# Shaping a minibinder against holo-[acyl-carrier-protein] synthase

The surface our binder covers on bacterial holo-[acyl-carrier-protein] synthase is mostly helical. It combines aliphatic and aromatic side chains with several lysines and arginines, and takes in a neighbouring glycine-rich loop. The binder is a small helical protein of 64 residues.

Target sequence: MRVGCDIIAISRIEKIHSRHGKNFLDKFLNPKEQILIKNPATLAGLWAAKEAASKALGVGICELCSFFDIEISKDEKNAPKLKYSQKITKDFNITQTSLSISHDNGFAIAIVAVV

Starting binder: VNYFNAGRKFLISFELDNEHGEEDAMEAFPDREELKELLREMLEETRSPKRRRQIRSLLRRASQ

In silico complex, binder last:
């Protein structure tokens, strides 16, 4: 089992987004993921989720694992879900993923488990 | 465990283009040694003279 975790100040992400707009979003989120953004907290959560997912593989964001090798979505119960690209899934022998996102007191935290 | 700092450097790169970006980056890193290490890595990866000046300016400020 592999685990990754990330925590980020919501205000830090909000300030960058306020200044750079869609140019910032387009660097790490596909259009379907951008629809998930409801407020600065959800945006910070998406960032934390992608960082946590890359750390769970032991590599971080790099040439082997880009932001776009990681896709965040919602299931039928509106719970966040994480999927790696087929390349990553095959290369790391991934059979199962779990994602949890929480927000409190101006921070977003994400935890990813991979089997 | 190997740490890859690409995400944190990515956020700093956007902050360097902000009007108050130096203050924002420093606020994100209460431990100034962590910020300084990231900035040294960014200097190794950066060729643009303008970007290098921005990074050096923040590195000097973080070292005070």
């Amino acid at each position: 089992m592999r685990v990754g975790c990330d925590i980020i100040a919501i205000s830090r992400i909000e300030k960058i987004h306020s200044r750079h707009g869609k140019n910032f979003l387009d660097k790490f989120l596909n259009p379907k993921e951008q629809i998930l953004i409801k407020n600065p907290a959800t945006l910070a959560g998406l960032w934390a989720a992608k960082e946590a997912a890359s750390k769970a593989l032991g590599v971080g964001i790099c040439e082997l694992c880009s932001f776009f090798d990681i896709e965040i979505s919602k299931d039928e119960k509106n719970a966040p879900k994480l999927k790696y690209s087929q390349k990553i899934t095959k290369d790391f022998n991934i059979t199962q993923t779990s994602l949890s996102i929480s927000h409190d007191n101006g921070f977003a935290i994400a935890i990813v488990a991979v089997v | 465990v190997n740490y890859f700092n690409a995400g944190r450097k990515f956020l700093i790169s956007f902050e360097l283009d902000n009007e108050h970006g130096e203050e924002d980056a420093m606020e994100a890193f209460p431990d100034r040694e962590e910020l300084k290490e990231l900035l040294r890595e960014m200097l190794e990866e950066t060729r643009s003279p303008k970007r290098r000046r921005q990074i050096r300016s923040l590195l000097r400020r973080a070292s005070q």

Nothing here is measured: the structures are computed, and each substitution's effect is inferred from the predicted interface. Every trial is compared with the parent sequence, the best design up to that point.

## p.Gly7Tyr

Binder Gly7, in the first helix, only grazes target Trp47 and Glu51. Is there room for tyrosine?

The substitution is predicted to weaken binding greatly, and no reliable complex emerges. The helix probably lies too close to the target here to admit a ring.

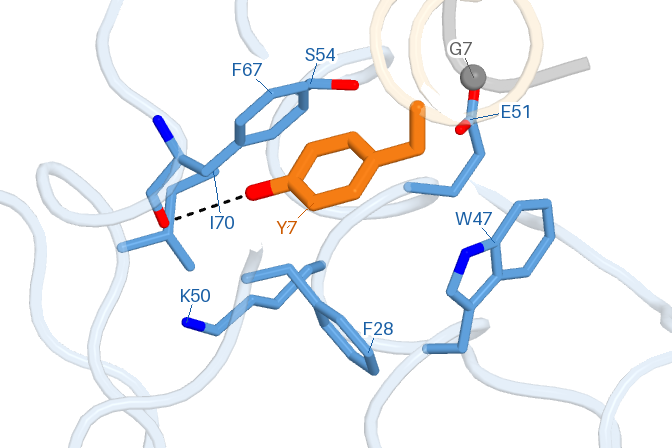
The p.Gly7Tyr site with target Trp47, Lys50 and Glu51; in the close-ups, the old side chain is gray, the new one orange and target residues blue. Only one of the repeated predictions is pictured each time, with dashes for its possible hydrogen bonds; the description keeps to bonds found in a majority of the models.

## p.Gly21Ala

Gly21, in the binder's second helix, has no lasting contact with the target. What happens with alanine, which generally favours helices?

The modelled interface deteriorates sharply, leaving the binder's placement uncertain. The contacts offer no explanation.

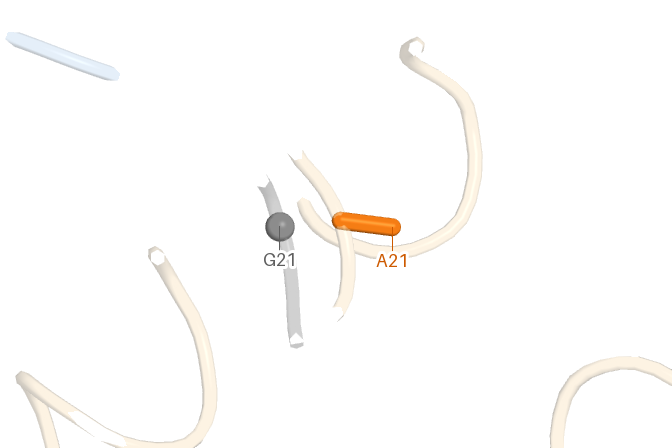
The p.Gly21Ala site, with no target residue near enough to draw.

## p.Gly7Trp

Could tryptophan make use of binder Gly7's slight contact with target Trp47 and Glu51?

This variant is predicted to bind far worse and finds no convincing position. Both aromatic replacements point to a lack of space.

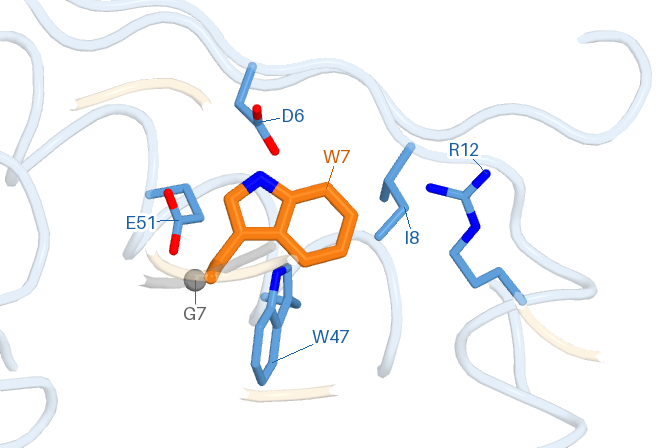
The p.Gly7Trp site with target Arg12, Trp47 and Glu51.

## p.Glu27Pro

Binder Glu27, in the second helix, makes no consistent target contact. Can it become proline?

Much weaker binding is predicted, with no dependable arrangement of the chains. Proline lacks a backbone amide hydrogen and may distort the helix.

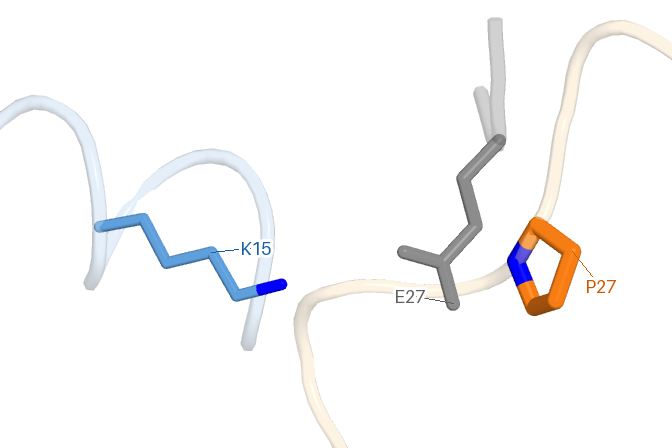
The p.Glu27Pro variant laid onto the parent's pose, near target Lys15.

## p.Leu11Val

Leu11, in the binder's first helix, nestles against target Arg12, Ile13, Ile16, Phe24 and Trp47. Will the smaller valine do?

The modelled interface deteriorates severely, and the pose becomes unreliable. Valine probably cannot reach far enough into this largely hydrophobic pocket, and its branching suits helices less well.

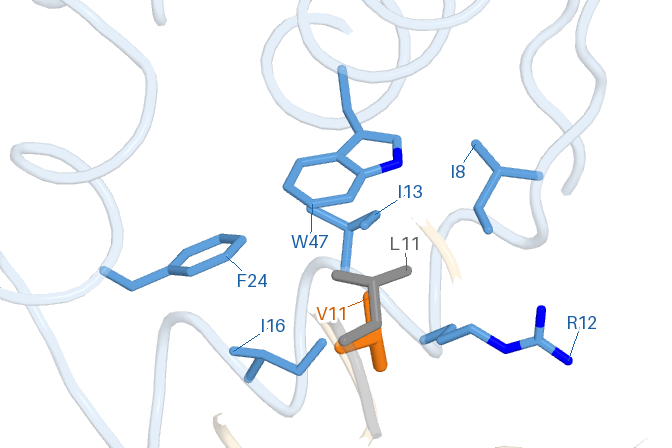
The p.Leu11Val site among target Ile13, Ile16, Phe24 and Trp47.

## p.Phe14Trp

Further along that helix, binder Phe14 lies against target Ile16, His20, Phe24 and Lys27, and its backbone hydrogen-bonds to His20. What does a larger ring do?

Predicted binding is about the same, so phenylalanine stays. Tryptophan keeps these contacts and also reaches target Asn23, suggesting that the site has room to spare.

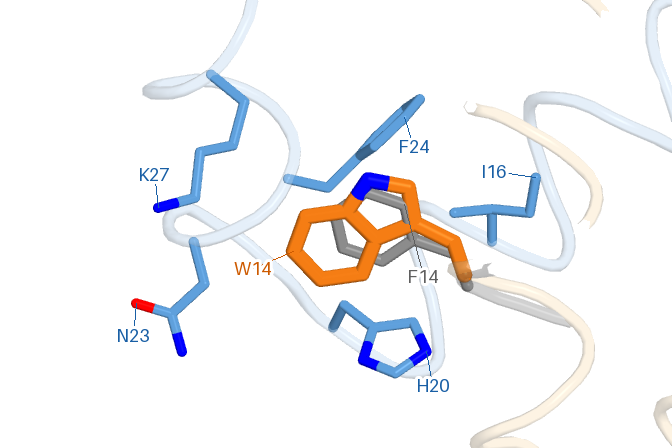
The p.Phe14Trp site with target Ile16, His20, Asn23, Phe24 and Lys27.

## p.Leu11Asp

Binder Leu11 touches target Arg12 as well as the hydrophobic pocket. How does aspartate fare there?

It is predicted to bind far more weakly, with no well-defined complex. Burying a short, charged side chain probably costs more than any attraction to the arginine repays.

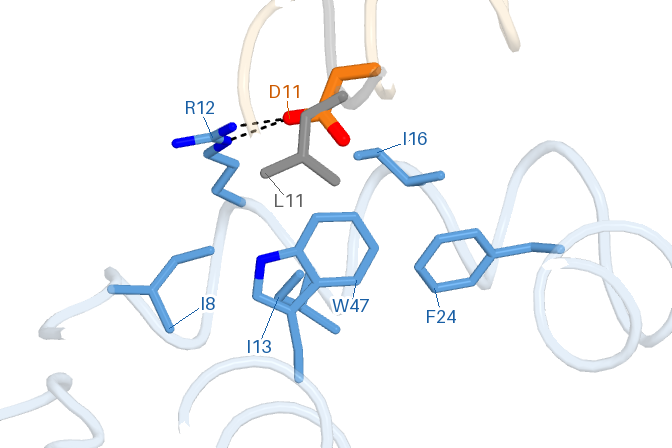
The p.Leu11Asp site with target Arg12, Ile16, Phe24 and Trp47.

## p.Leu11Met

Can flexible, nonpolar methionine replace binder Leu11 among the target's isoleucines, Phe24 and Trp47?

The change is predicted to weaken binding. Methionine stays in the pocket and picks up target Ile8 but loses Phe24, so its unbranched shape may fit less well.

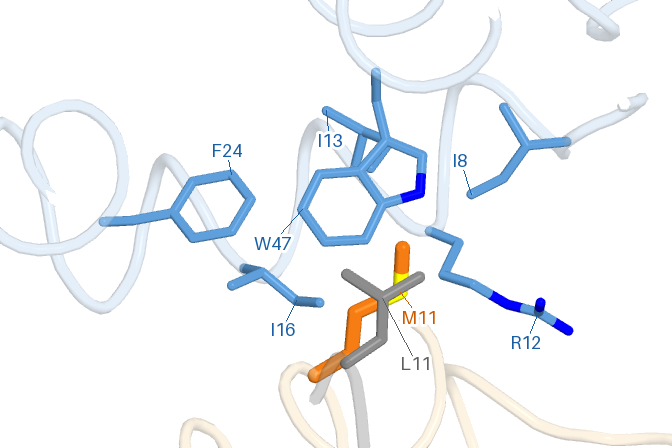
The p.Leu11Met site with target Ile8, Ile13, Ile16, Phe24 and Trp47.

## p.Leu11Trp

And what if tryptophan takes over the pocket that binder Leu11 fills, between target Ile16, Phe24 and Trp47?

The modelled interface deteriorates. Contact with Phe24 again disappears, and the binder shifts. Binder Arg8 gains a salt bridge to target Asp6, among other new bonds, while binder Phe14 loses its hydrogen bond to target His20. The bulky ring seems to fit only by displacing the binder.

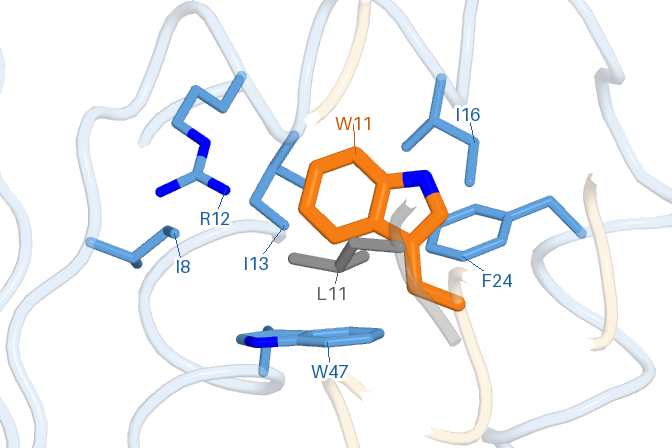
The p.Leu11Trp site with target Arg12, Ile13, Ile16, Phe24 and Trp47.

## p.Asp24Ser

Binder Asp24, in the second helix, forms a salt bridge with target Lys15. What follows if a small, neutral serine replaces it?

The design is predicted to bind more tightly and becomes the parent sequence. Ser24 rests against target Arg19, and binder Arg8 gains bonds to target Asp6 and the Ile7 backbone, though it also approaches the like-charged Arg12. Some packing by binder Phe4, Ala6 and Phe10 is lost. Giving up the salt bridge may let the binder settle differently, and the contacts that follow reflect this new parent.

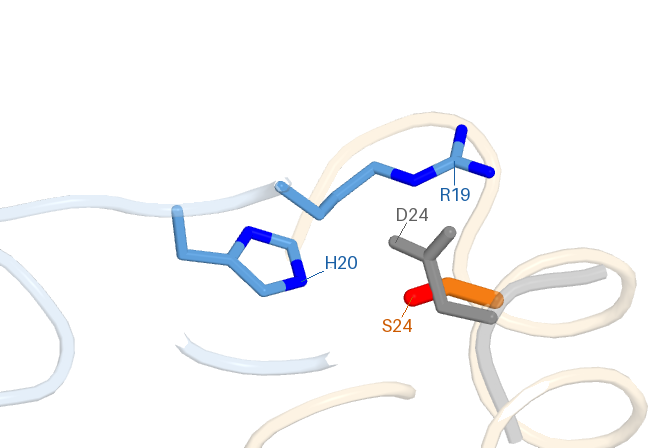
The p.Asp24Ser site with target Arg19 and His20, with the old binder laid onto the new pose.

## p.Ala28Ile

Binder Ala28, in the second helix, touches target Ile16 and hydrogen-bonds through its backbone to target Arg12. Does a larger hydrophobic group suit this spot?

Isoleucine is predicted to weaken binding drastically, and no trustworthy pose remains. Its branched side chain probably crowds a close approach between helices.

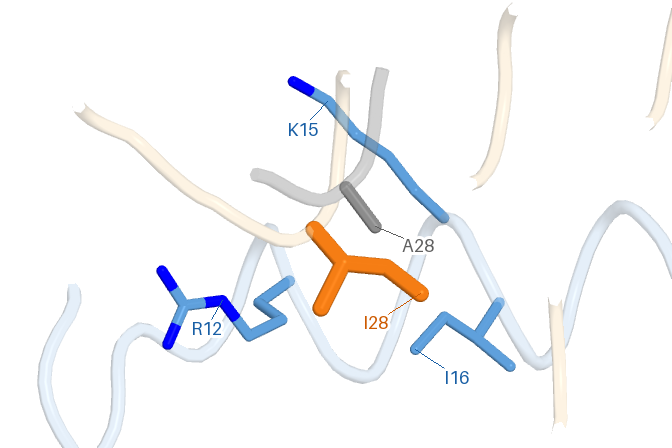
The p.Ala28Ile variant laid onto the parent's pose, beside target Arg12, Lys15 and Ile16.

## p.Phe14Tyr

Binder Phe14 now contacts target Ile16, His20, Asn23, Phe24 and Lys27. What does adding a hydroxyl change?

The modelled interface is of much the same quality, and the parent is kept. Tyrosine hydrogen-bonds to target Asn23 and the Phe24 backbone, but binder Asn18 loses its own bond to Asn23. These changes may cancel.

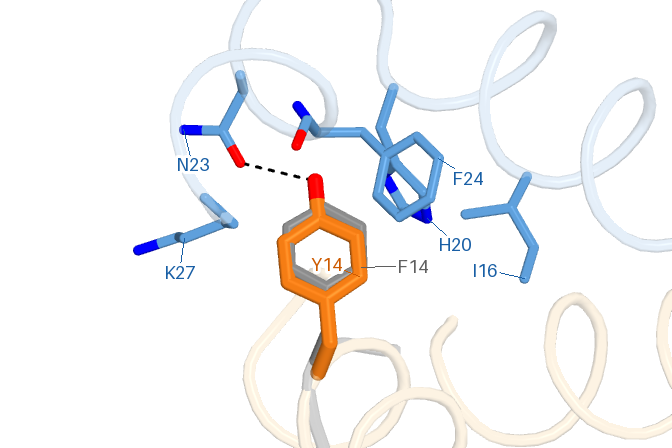
The p.Phe14Tyr site with target His20, Asn23, Phe24 and Lys27.

## p.Ala6Lys

Ala6, in the binder's first helix, just brushes target Ile61. What can a long, charged lysine do here?

It leaves predicted binding essentially unchanged and is not carried forward. Lysine touches target Gly60 and hydrogen-bonds to the Val59 backbone, while binder Arg8 loses a salt bridge to target Glu51. This edge of the interface appears permissive.

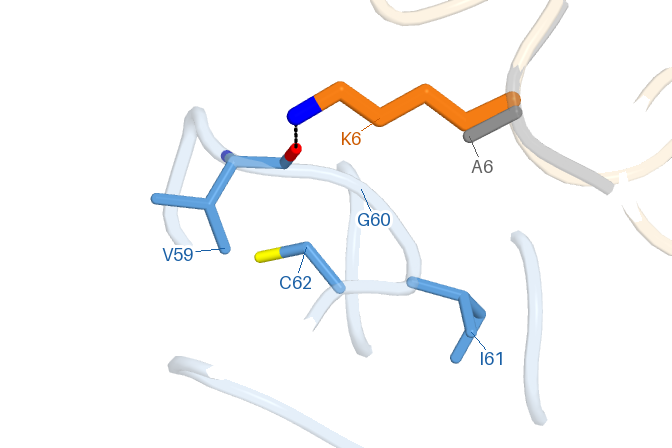
The p.Ala6Lys site with target Val59, Gly60 and Ile61.

## p.Leu11Lys

In the current parent, binder Leu11 sits against target Arg12, Ile16, Phe24 and Trp47. Can lysine's long carbon chain stand in for it?

The variant is predicted to bind much worse, with no credible placement. As with aspartate, the likely problem is a charge in a hydrophobic pocket, here a positive one beside Arg12.

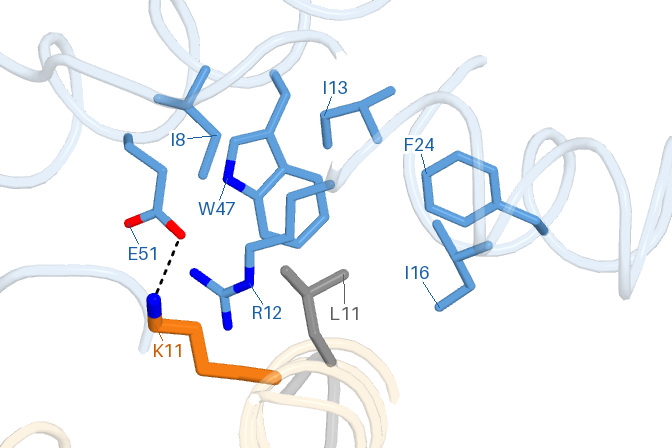
The p.Leu11Lys site with target Arg12, Ile16, Phe24, Trp47 and Glu51.

## p.Glu15Asp

Binder Glu15, in the first helix, hydrogen-bonds to target His20. Does the same charge on a shorter side chain serve?

The modelled interface deteriorates dramatically, and the pose is left in doubt. Aspartate may fall short of His20, and it is also a poorer helix former.

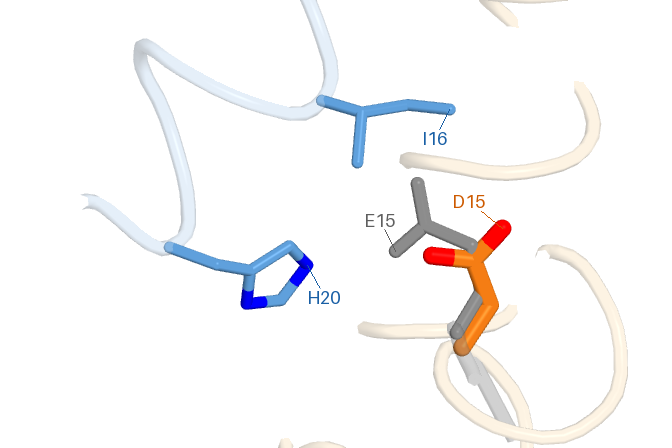
The p.Glu15Asp variant laid onto the parent's pose, with target Ile16 and His20.

## p.Asn18Gln

Asn18, in the loop after the binder's first helix, leans on target His20 and hydrogen-bonds to target Asn23. What happens when its amide sits one carbon further out?

Glutamine is predicted to strengthen binding and joins Ser24 in the parent sequence. It keeps the same partners, while binder Tyr3 gains contact with target Gly58 and binder Arg8 loses salt bridges to target Asp6 and Glu51. The extra reach may ease the geometry, but the contacts do not clearly explain the gain.

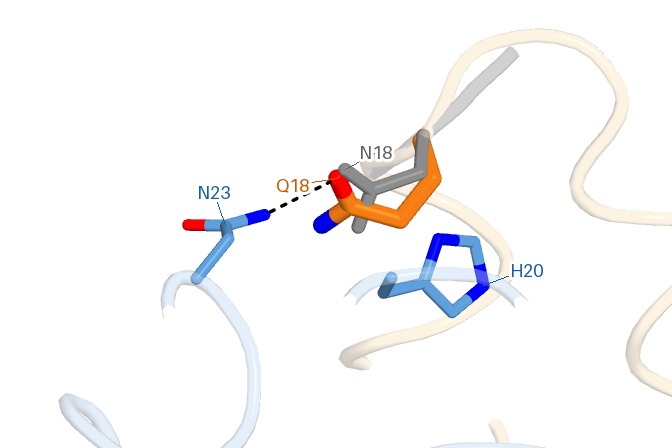
The p.Asn18Gln site with target His20 and Asn23.

## p.Glu27Asp

Binder Glu27 now forms a salt bridge with target Arg19 and a backbone hydrogen bond to target Lys15. How does this glutamate respond to shortening?

Predicted binding holds steady, and Glu27 is retained. Aspartate preserves both interactions and also packs against Lys15. The long, flexible arginine can probably meet either acid.

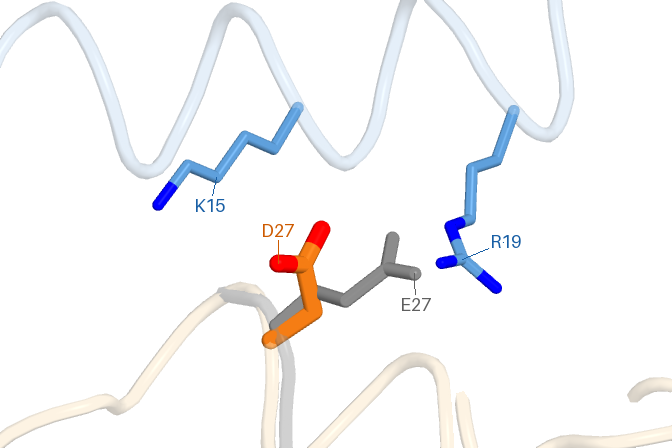
The p.Glu27Asp site with target Lys15 and Arg19.

## p.Gly21Ala with Gln18 and Ser24

Binder Gly21 still has no persistent target contact. What does alanine do in this parent?

This time the modelled interface neither improves nor deteriorates appreciably, and glycine stays. Alanine makes no steady contact either, though binder Ser24 switches its hydrogen bond from target His20 to Arg19. The earlier large loss evidently depended on the surrounding sequence or on a fragile prediction.

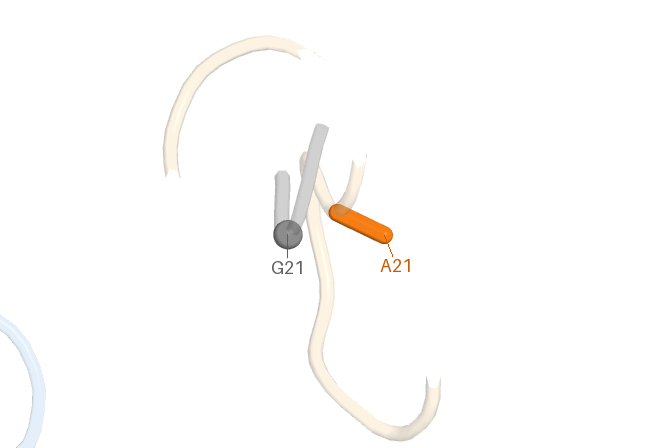
The p.Gly21Ala site in the later parent, with no target residue near enough to draw.

## p.Phe29Tyr

Binder Phe29, in the loop after the second helix, rests on target Arg12. Is a hydroxyl welcome on this ring?

The variant is predicted to bind more weakly. Tyrosine still lies against Arg12, so the contacts leave the loss unexplained.

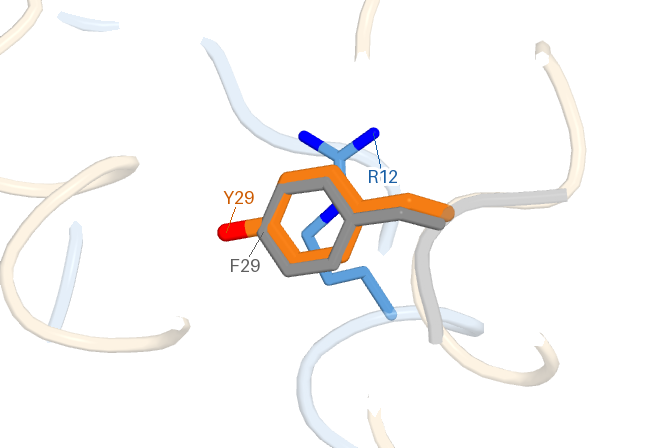
The p.Phe29Tyr site with target Arg12.

## The final design

The best design carries p.Asn18Gln and p.Asp24Ser. It is predicted to bind far better than the starting binder, and its interface is modelled with confidence.

Final binder: VNYFNAGRKFLISFELDQEHGEESAMEAFPDREELKELLREMLEETRSPKRRRQIRSLLRRASQ

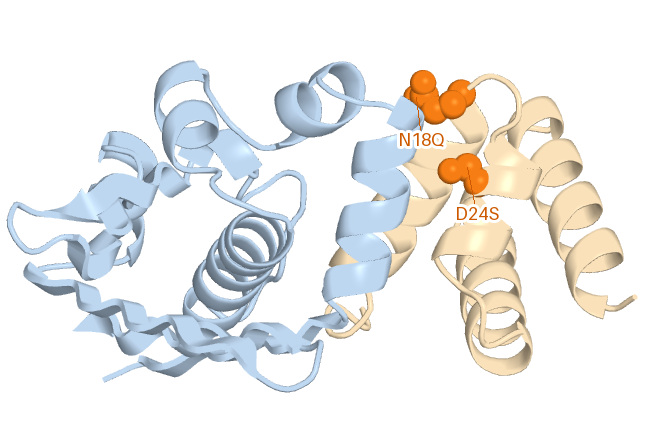
The final complex, with the target pale blue, the binder pale orange and the side chains that differ from the start as orange spheres.

## What this target wants

The predictions favour a hydrophobic centre on the binder's first helix. Leucine at position 11 fits against target Ile16, Phe24 and Trp47 better than any replacement tried. Position 14 accepts phenylalanine, tyrosine or tryptophan about equally. Binder Phe10 packs against target Lys27, Trp47 and Phe67, and binder Tyr3 covers the glycine-rich loop, although neither was varied.

Around this centre, the models favour polar side chains of suitable length: glutamate at 15 for target His20, glutamine at 18 for His20 and Asn23, and serine at 24 beside Arg19 and His20. Either acid at 27 pairs with target Arg19. Target Arg12 is met by binder Phe29, which is preferred to tyrosine, and by a salt bridge from binder Glu34.

The predictions argue against bulk at binder Gly7 and Ala28, charge at position 11, a shortened acid at 15 and proline at 27. They also caution against judging a design by its bonds alone: added hydrogen bonds at positions 6 and 14 bring no predicted gain, whereas giving up the salt bridge at 24 does.